# Minibinder variants against a putative DNA repair methyltransferase

The target is a putative methylated-DNA-[protein]-cysteine S-methyltransferase from the Terrabacteria group.

Target sequence: MTQSGSTSAPSTSLYQRFYEVVRRIPPGRVATYGQVARVAGYPGYARQVGYALFRLQGQNTDIPWQRVINAQGRISYSPFRLGYDDLQKALLQAEGIHFDAEGQVDLQQFGWDPGEA

Starting binder sequence: MSAEEREHLSRLSPEQREDFKNDHRDIFAANGGNPETFTEATFERRAESGTPRELFFYVDVIINGDQ

The predicted pose of the binder on its target:
Amino acid sequence: MTQSGSTSAPSTSLYQRFYEVVRRIPPGRVATYGQVARVAGYPGYARQVGYALFRLQGQNTDIPWQRVINAQGRISYSPFRLGYDDLQKALLQAEGIHFDAEGQVDLQQFGWDPGEA
Amino acid sequence: MSAEEREHLSRLSPEQREDFKNDHRDIFAANGGNPETFTEATFERRAESGTPRELFFYVDVIINGDQ
Repeated sequence: MTQSGSTSAPSTSLYQRFYEVVRRIPPGRVATYGQVARVAGYPGYARQVGYALFRLQGQNTDIPWQRVINAQGRISYSPFRLGYDDLQKALLQAEGIHFDAEGQVDLQQFGWDPGEA
Repeated sequence: MSAEEREHLSRLSPEQREDFKNDHRDIFAANGGNPETFTEATFERRAESGTPRELFFYVDVIINGDQ
């Protein structure tokens, strides 16, 4: 949370910095929570990336939150996602992502490389 | 904080609760706050703005997810 009362603060919130990284993930590719954090300049902030994306739940957004999965190559299932975990899988499948029988995505095949042109 | 959210908090170990608070202190600091002023009251105010739902995600990420 920024300080109350319009006091000087960074022009972009931490969550907004994560969202800008997520916007860069192309369709048909995925990134891990830790990767998003590292690319944003915040190594070790994987949990905070998760918090930021959870905040988008139920909002009308163009941020491609579905493209972020855990480092095991899996969707993070939770009853508190209220079905958005199932929606995430459906969205990724529509983008051409393949989930194996254990629900894992091959990160070598589908992982985002932010250094690629 | 709802009764469901309080019940979830009670299931966290003391270490997990501390990790969650430190995560939010770190968010506060990254947003220009002074982390030395981050108190339990600061954390509770964030709970009213959606922090308890983030707690539930934290539990799932820690249990099932990536470090």

Binding has not been measured, and every structure and outcome here is a computational prediction.

## 1. E54A

Binder E54, in helix 4, hydrogen-bonds to target Y15, rests against target Y51 and forms a salt bridge with target R55. With alanine there, the design ranks worse than its parent, the starting binder. No reliable pose emerges, plausibly because a methyl group can make neither polar contact.

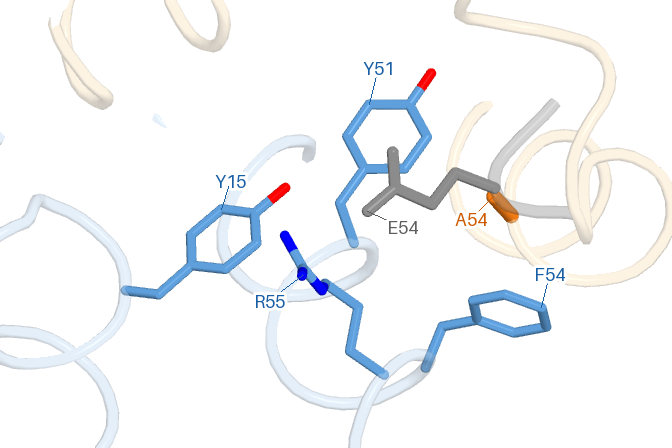
E54A, with the old side chain in gray, the new in orange, and target Y15, Y51, F54 and R55 in blue. Dashes in these pictures mark polar contacts in a single prediction; the text follows the consensus of the predictions, so the two can differ.

## 2. E54W

The same glutamate becomes tryptophan, putting a large ring near target Y15, Y51 and R55. This design also scores below the parent and cannot be placed confidently. Bulk appears to be no substitute for the carboxylate.

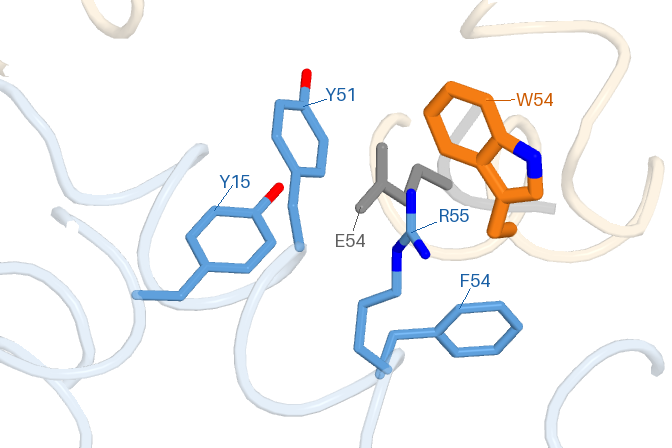
E54W overlaid on the parent's pose, near target Y15, Y51, F54 and R55.

## 3. R53V/F56G

In binder helix 4, R53 leans on target F54, and F56 on target F80. The pair of swaps comes out ahead in the prediction, and this design becomes the parent. V53 still meets target F54, while G56 only grazes target S78 and F80. Removing the ring may relieve crowding, though this comparison cannot separate the swaps.

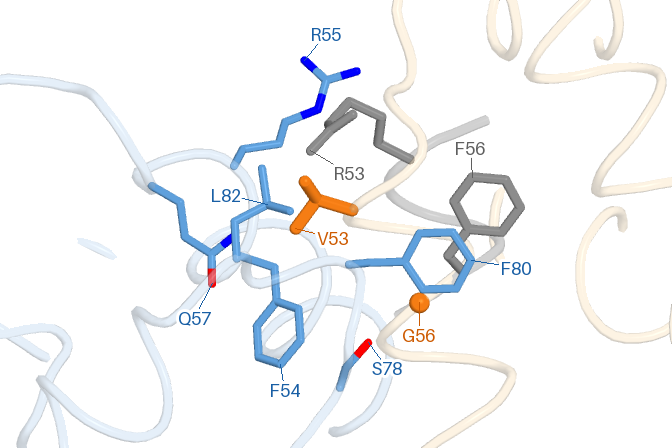
R53V/F56G beside target F54, S78, F80 and L82.

## 4. A30R/D66I

Binder A30, in helix 2, nestles against target L14 and Y42, its backbone hydrogen-bonded to target R17. In the binder's tail, D66 touches target Q72 and pairs with target R74. The design ranks far worse, with no dependable pose. Crowding at position 30 or the loss of the tail's salt bridge could be responsible.

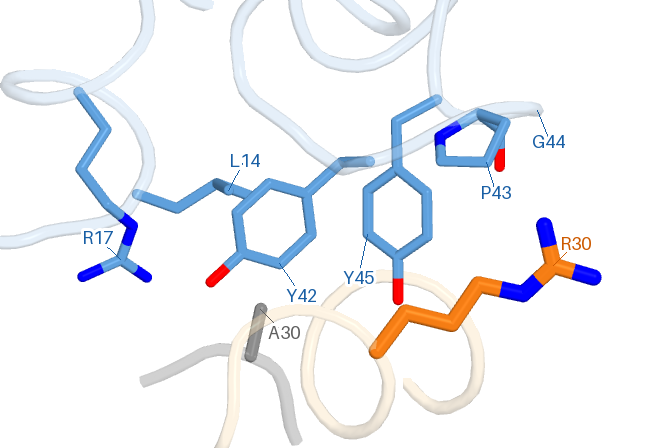
A30R overlaid on the parent's pose, near target L14, R17, Y42 and Y45.

## 5. H24N

Binder H24, in helix 2, lies against target Y51. Asparagine is expected to hurt. The placement becomes uncertain, perhaps because a small amide covers the tyrosine less well than a ring does.

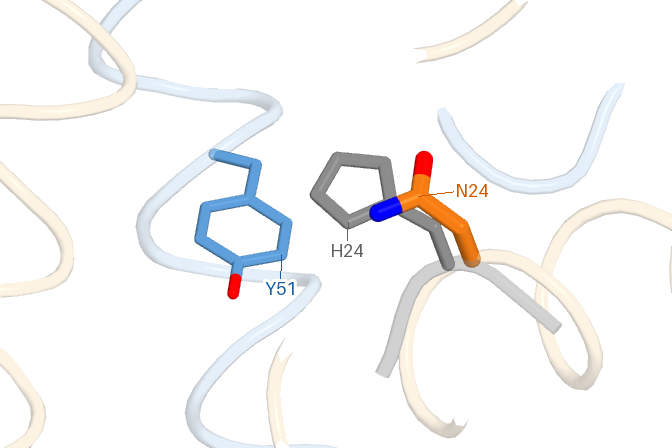
H24N next to target Y51.

## 6. V53R

Binder V53, which contacts target F54, reverts to arginine. The design outperforms the parent in silico and replaces it. R53 now reaches target F80 and L82 and hydrogen-bonds to the F80 backbone, a likely source of the gain. Among other changes, binder V61 meets target R47, and binder E54 loses its bond to target Y15. Only F56G now differs from the start, so that swap is favored on its own.

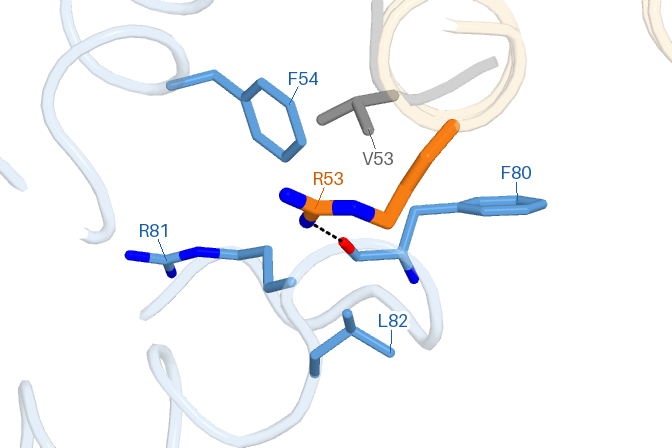
V53R with the parent overlaid on the new pose, near target F54, F80, R81 and L82.

## 7. D66L

In this parent, binder D66 hydrogen-bonds to target N70 through both backbone and side chain. Leucine scores far below it. No trustworthy pose results, suggesting that the tail here relies on its polar side chain.

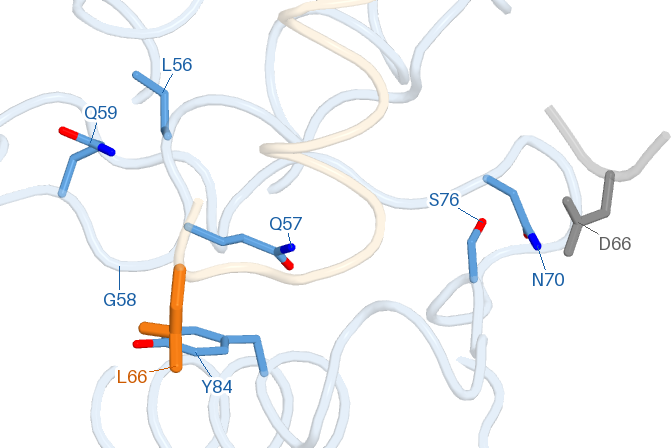
D66L overlaid on the parent's pose, with target Q57, N70, S76 and Y84.

## 8. D19Y/R53V/Q67N

Binder D19, in helix 2, skims target R47, and binder R53 holds target F80 and L82. The binder's terminal Q67 touches target Y33, A46 and R47 and shares a backbone hydrogen bond with target A71. The combination falls far behind in the prediction and has no settled pose. Losing the arginine probably contributes, given design 6, but the other swaps remain untested alone.

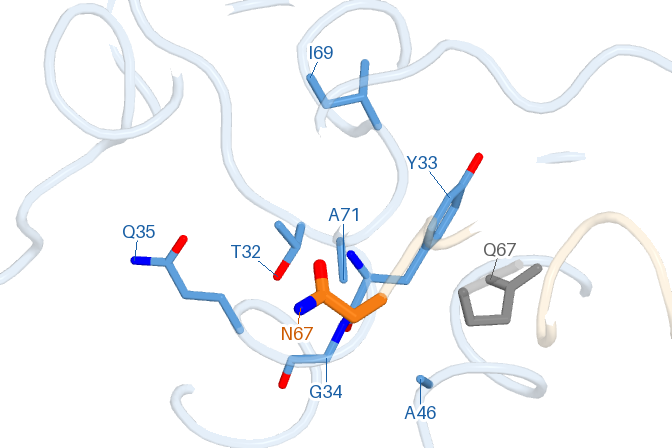
Q67N overlaid on the parent's pose, near target Y33, A46 and A71.

## 9. G32L/R53Y/E54V

Binder loop residue G32 brushes target S8, A9 and P10, while binder R53 engages target F80 and L82, and binder E54 meets target F54. These swaps are expected to hurt greatly. The pose is unresolved, and earlier results make positions 53 and 54 plausible causes without clearing G32L.

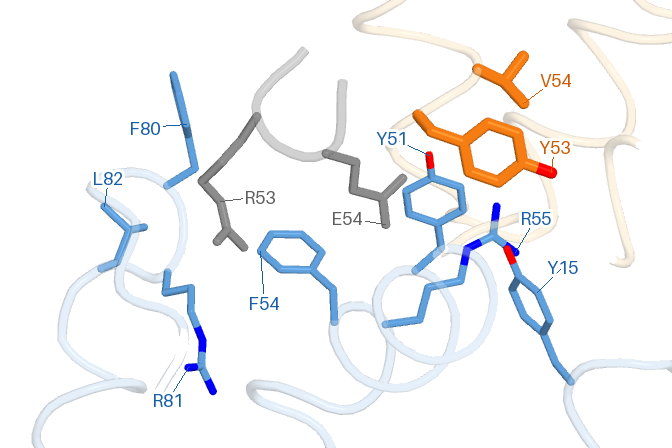
R53Y/E54V overlaid on the parent's pose, near target Y51, F54, R55 and F80.

## 10. Y58Q

Binder Y58, in helix 4, sits against target Y51. Glutamine underperforms by a wide margin in silico. The binder has no reliable placement, so this parent may depend on the contact between the rings.

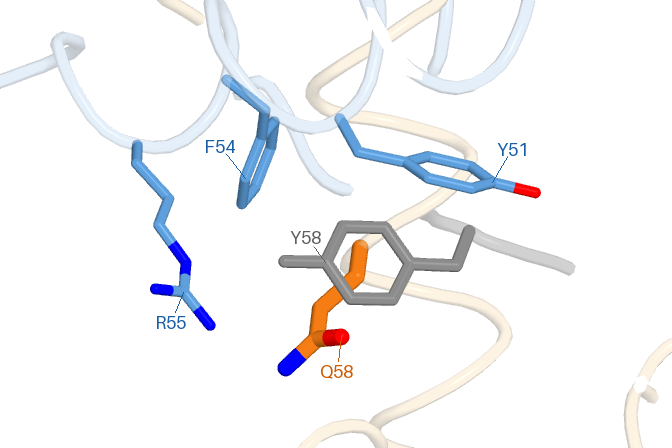
Y58Q overlaid on the parent's pose, beside target Y51, F54 and R55.

## 11. D66I

Binder D66, the hydrogen-bonding partner of target N70, becomes isoleucine. The design ranks far worse, and its pose is uncertain. As with leucine, a lost side-chain hydrogen bond may go uncompensated.

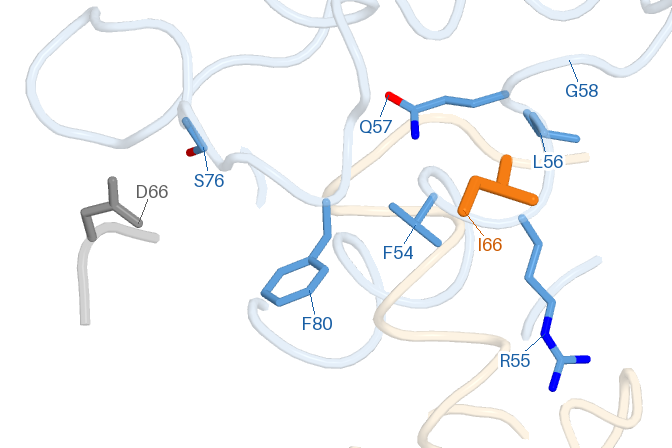
D66I overlaid on the parent's pose, with target F54, Q57, S76 and F80.

## 12. E4I/Y58Q/D66L

Binder E4, in helix 1, has no lasting target contact, whereas Y58 meets target Y51 and D66 bonds to target N70. Together the swaps score far below the parent. No convincing pose appears, and E4I seems unable to offset two individually unfavorable changes.

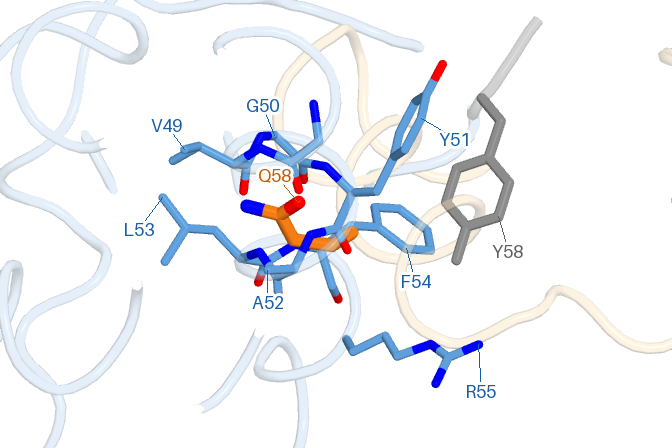
Y58Q overlaid on the parent's pose, near target Q48, Y51, F54 and R55.

## 13. A30D/Y58W/I62L

Binder A30 adjoins target L14 and Y42. In binder helix 4, Y58 contacts target Y51, and I62 lightly touches target R47 and Y51. The design comes out far behind in the prediction, without a clear pose. A charge beside target L14 or a larger ring beside target Y51 could be the cause.

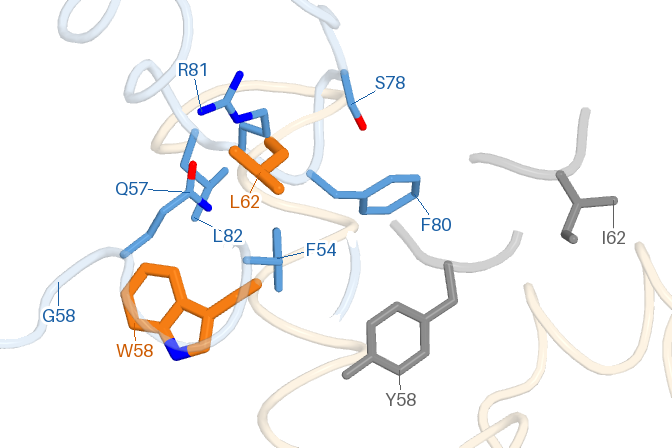
Y58W/I62L overlaid on the parent's pose, with target F54, S78, F80 and L82.

## 14. F20V/G56L

Binder F20, in helix 2, presses on target Y51, and binder G56 just reaches target F80. This pair ranks far worse. V20 hardly meets target Y51, and although L56 contacts target F80, binder R53 loses its hold on that residue. Bulk at position 56 may displace the arginine, but F20V could share the blame.

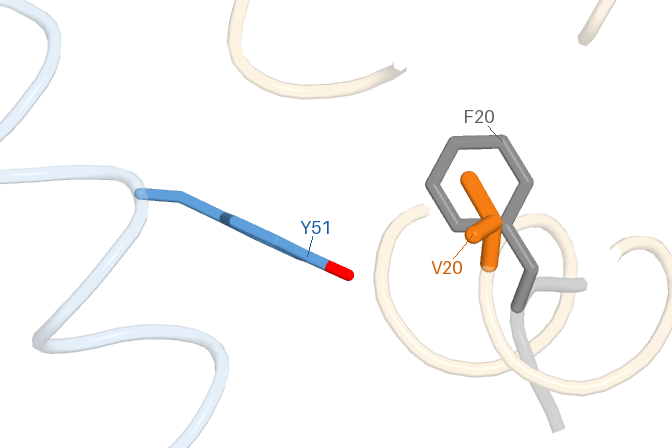
F20V beside target Y51.

## 15. A30V

Binder A30, tucked against target L14 and Y42, grows to valine. The design underperforms heavily in silico. V30 keeps both neighbors, but the binder shifts and its R53 leaves target F80 and L82. The site appears too tight for a branched side chain.

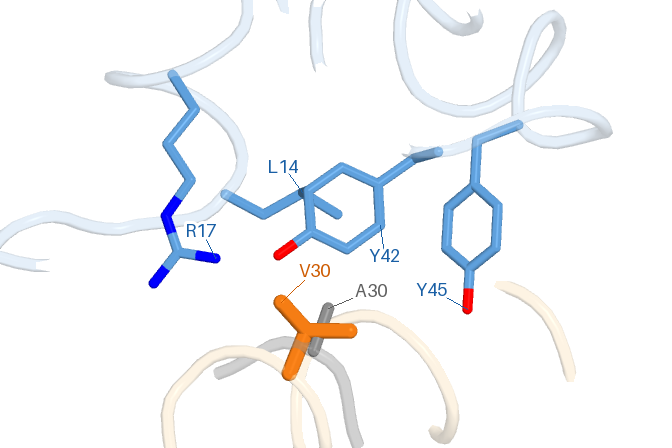
A30V among target L14, R17, Y42 and Y45.

## 16. G50L/Y58Q/D66L

Binder G50, in the loop before helix 4, makes no consistent target contact, while Y58 touches target Y51 and D66 bonds to target N70. The design scores far above the parent and takes its place.

L50 grazes target R55, and Q58 stays against target Y51. L66 settles onto target Y33 and A46, keeping the backbone bond to target N70. Binder F57 gains target G50, Y51 and F80 but loses R81, and binder F20 leaves target Y51.

Y58Q and D66L are each unfavorable alone, and also together with E4I. Replacing the flexible glycine may therefore reseat helix 4 in a way that suits them. G50L is never tested alone, however, and its own faint contact does not explain the gain.

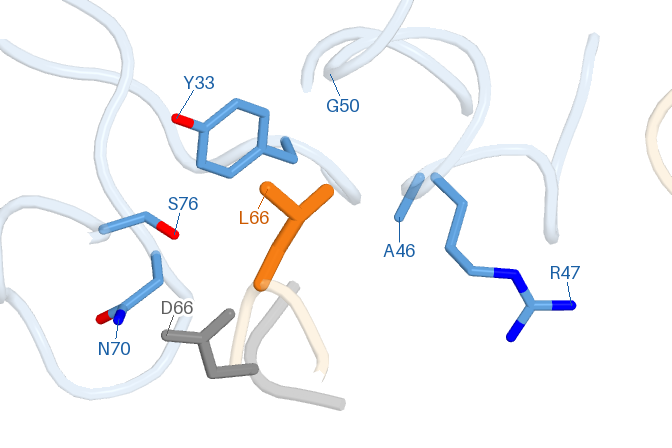
D66L near target Y33, A46, R47 and N70.

## 17. N31W

Binder N31, in helix 2, touches target S13 and hydrogen-bonds to the backbone of target L14. Tryptophan is expected to hurt severely. No firm pose remains, probably because the large ring cannot reproduce the amide's close fit.

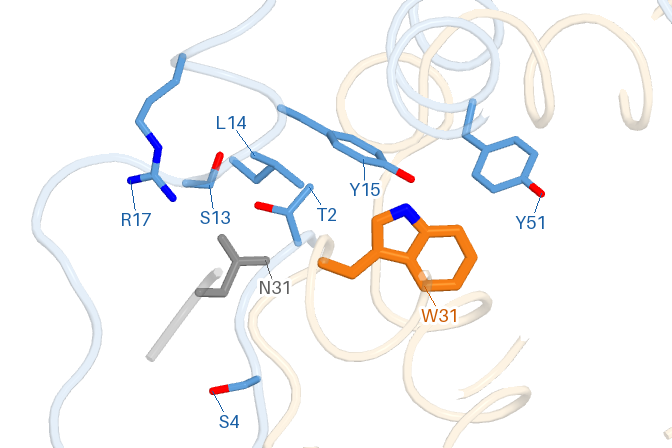
N31W overlaid on the parent's pose, near target S13, L14, Y15 and R17.

## 18. L50V/L66M

Binder L50 brushes target R55, and binder L66 contacts target Y33, A46 and N70. The design ranks far worse than the parent. Neither new residue keeps a steady contact, the pose moves, and binder R53 loses target F54 and its bond to target F80. Leucine's shape may matter at either position or both.

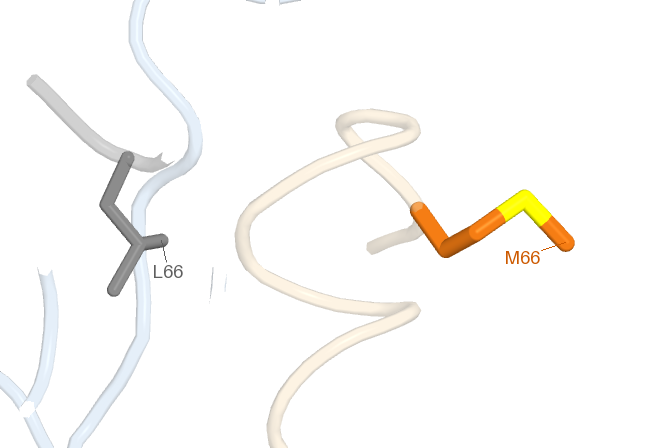
L66M with the parent overlaid on the new pose.

## What the predictions favor

The best design overall is design 16, which carries G50L/F56G/Y58Q/D66L relative to the start.

Final binder sequence: MSAEEREHLSRLSPEQREDFKNDHRDIFAANGGNPETFTEATFERRAESLTPRELGFQVDVIINGLQ

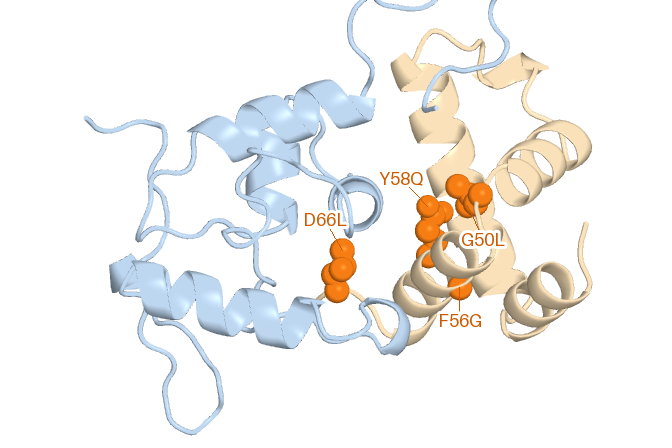
The final complex, with the target in pale blue, the binder in pale orange and side chains that differ from the start as orange spheres.

On binder helix 2, the predictions favor a small alanine at position 30 against target L14 and Y42, and a compact amide at 31 for the target L14 backbone. Histidine is preferred to asparagine at 24. Binder D23 pairs with target R47 and bonds to target Y51, while binder I27 covers target L14 and Y15, though neither is varied.

On binder helix 4, they favor arginine at 53 to reach the target F80 backbone, glutamate at 54 opposite target R55, and glycine at 56. Binder F57, also unvaried, supplies an aromatic ring among target Y51, F54 and F80.

Binder positions 50, 58 and 66 are best treated as a set. With G50, the predictions prefer aromatic Y58 and polar D66, but L50, Q58 and L66 together rank far better, with L66 against target Y33 and A46. The predictions argue against adopting that set piecemeal, enlarging binder positions 30, 31 or 56, and removing the charge at 53 or 54.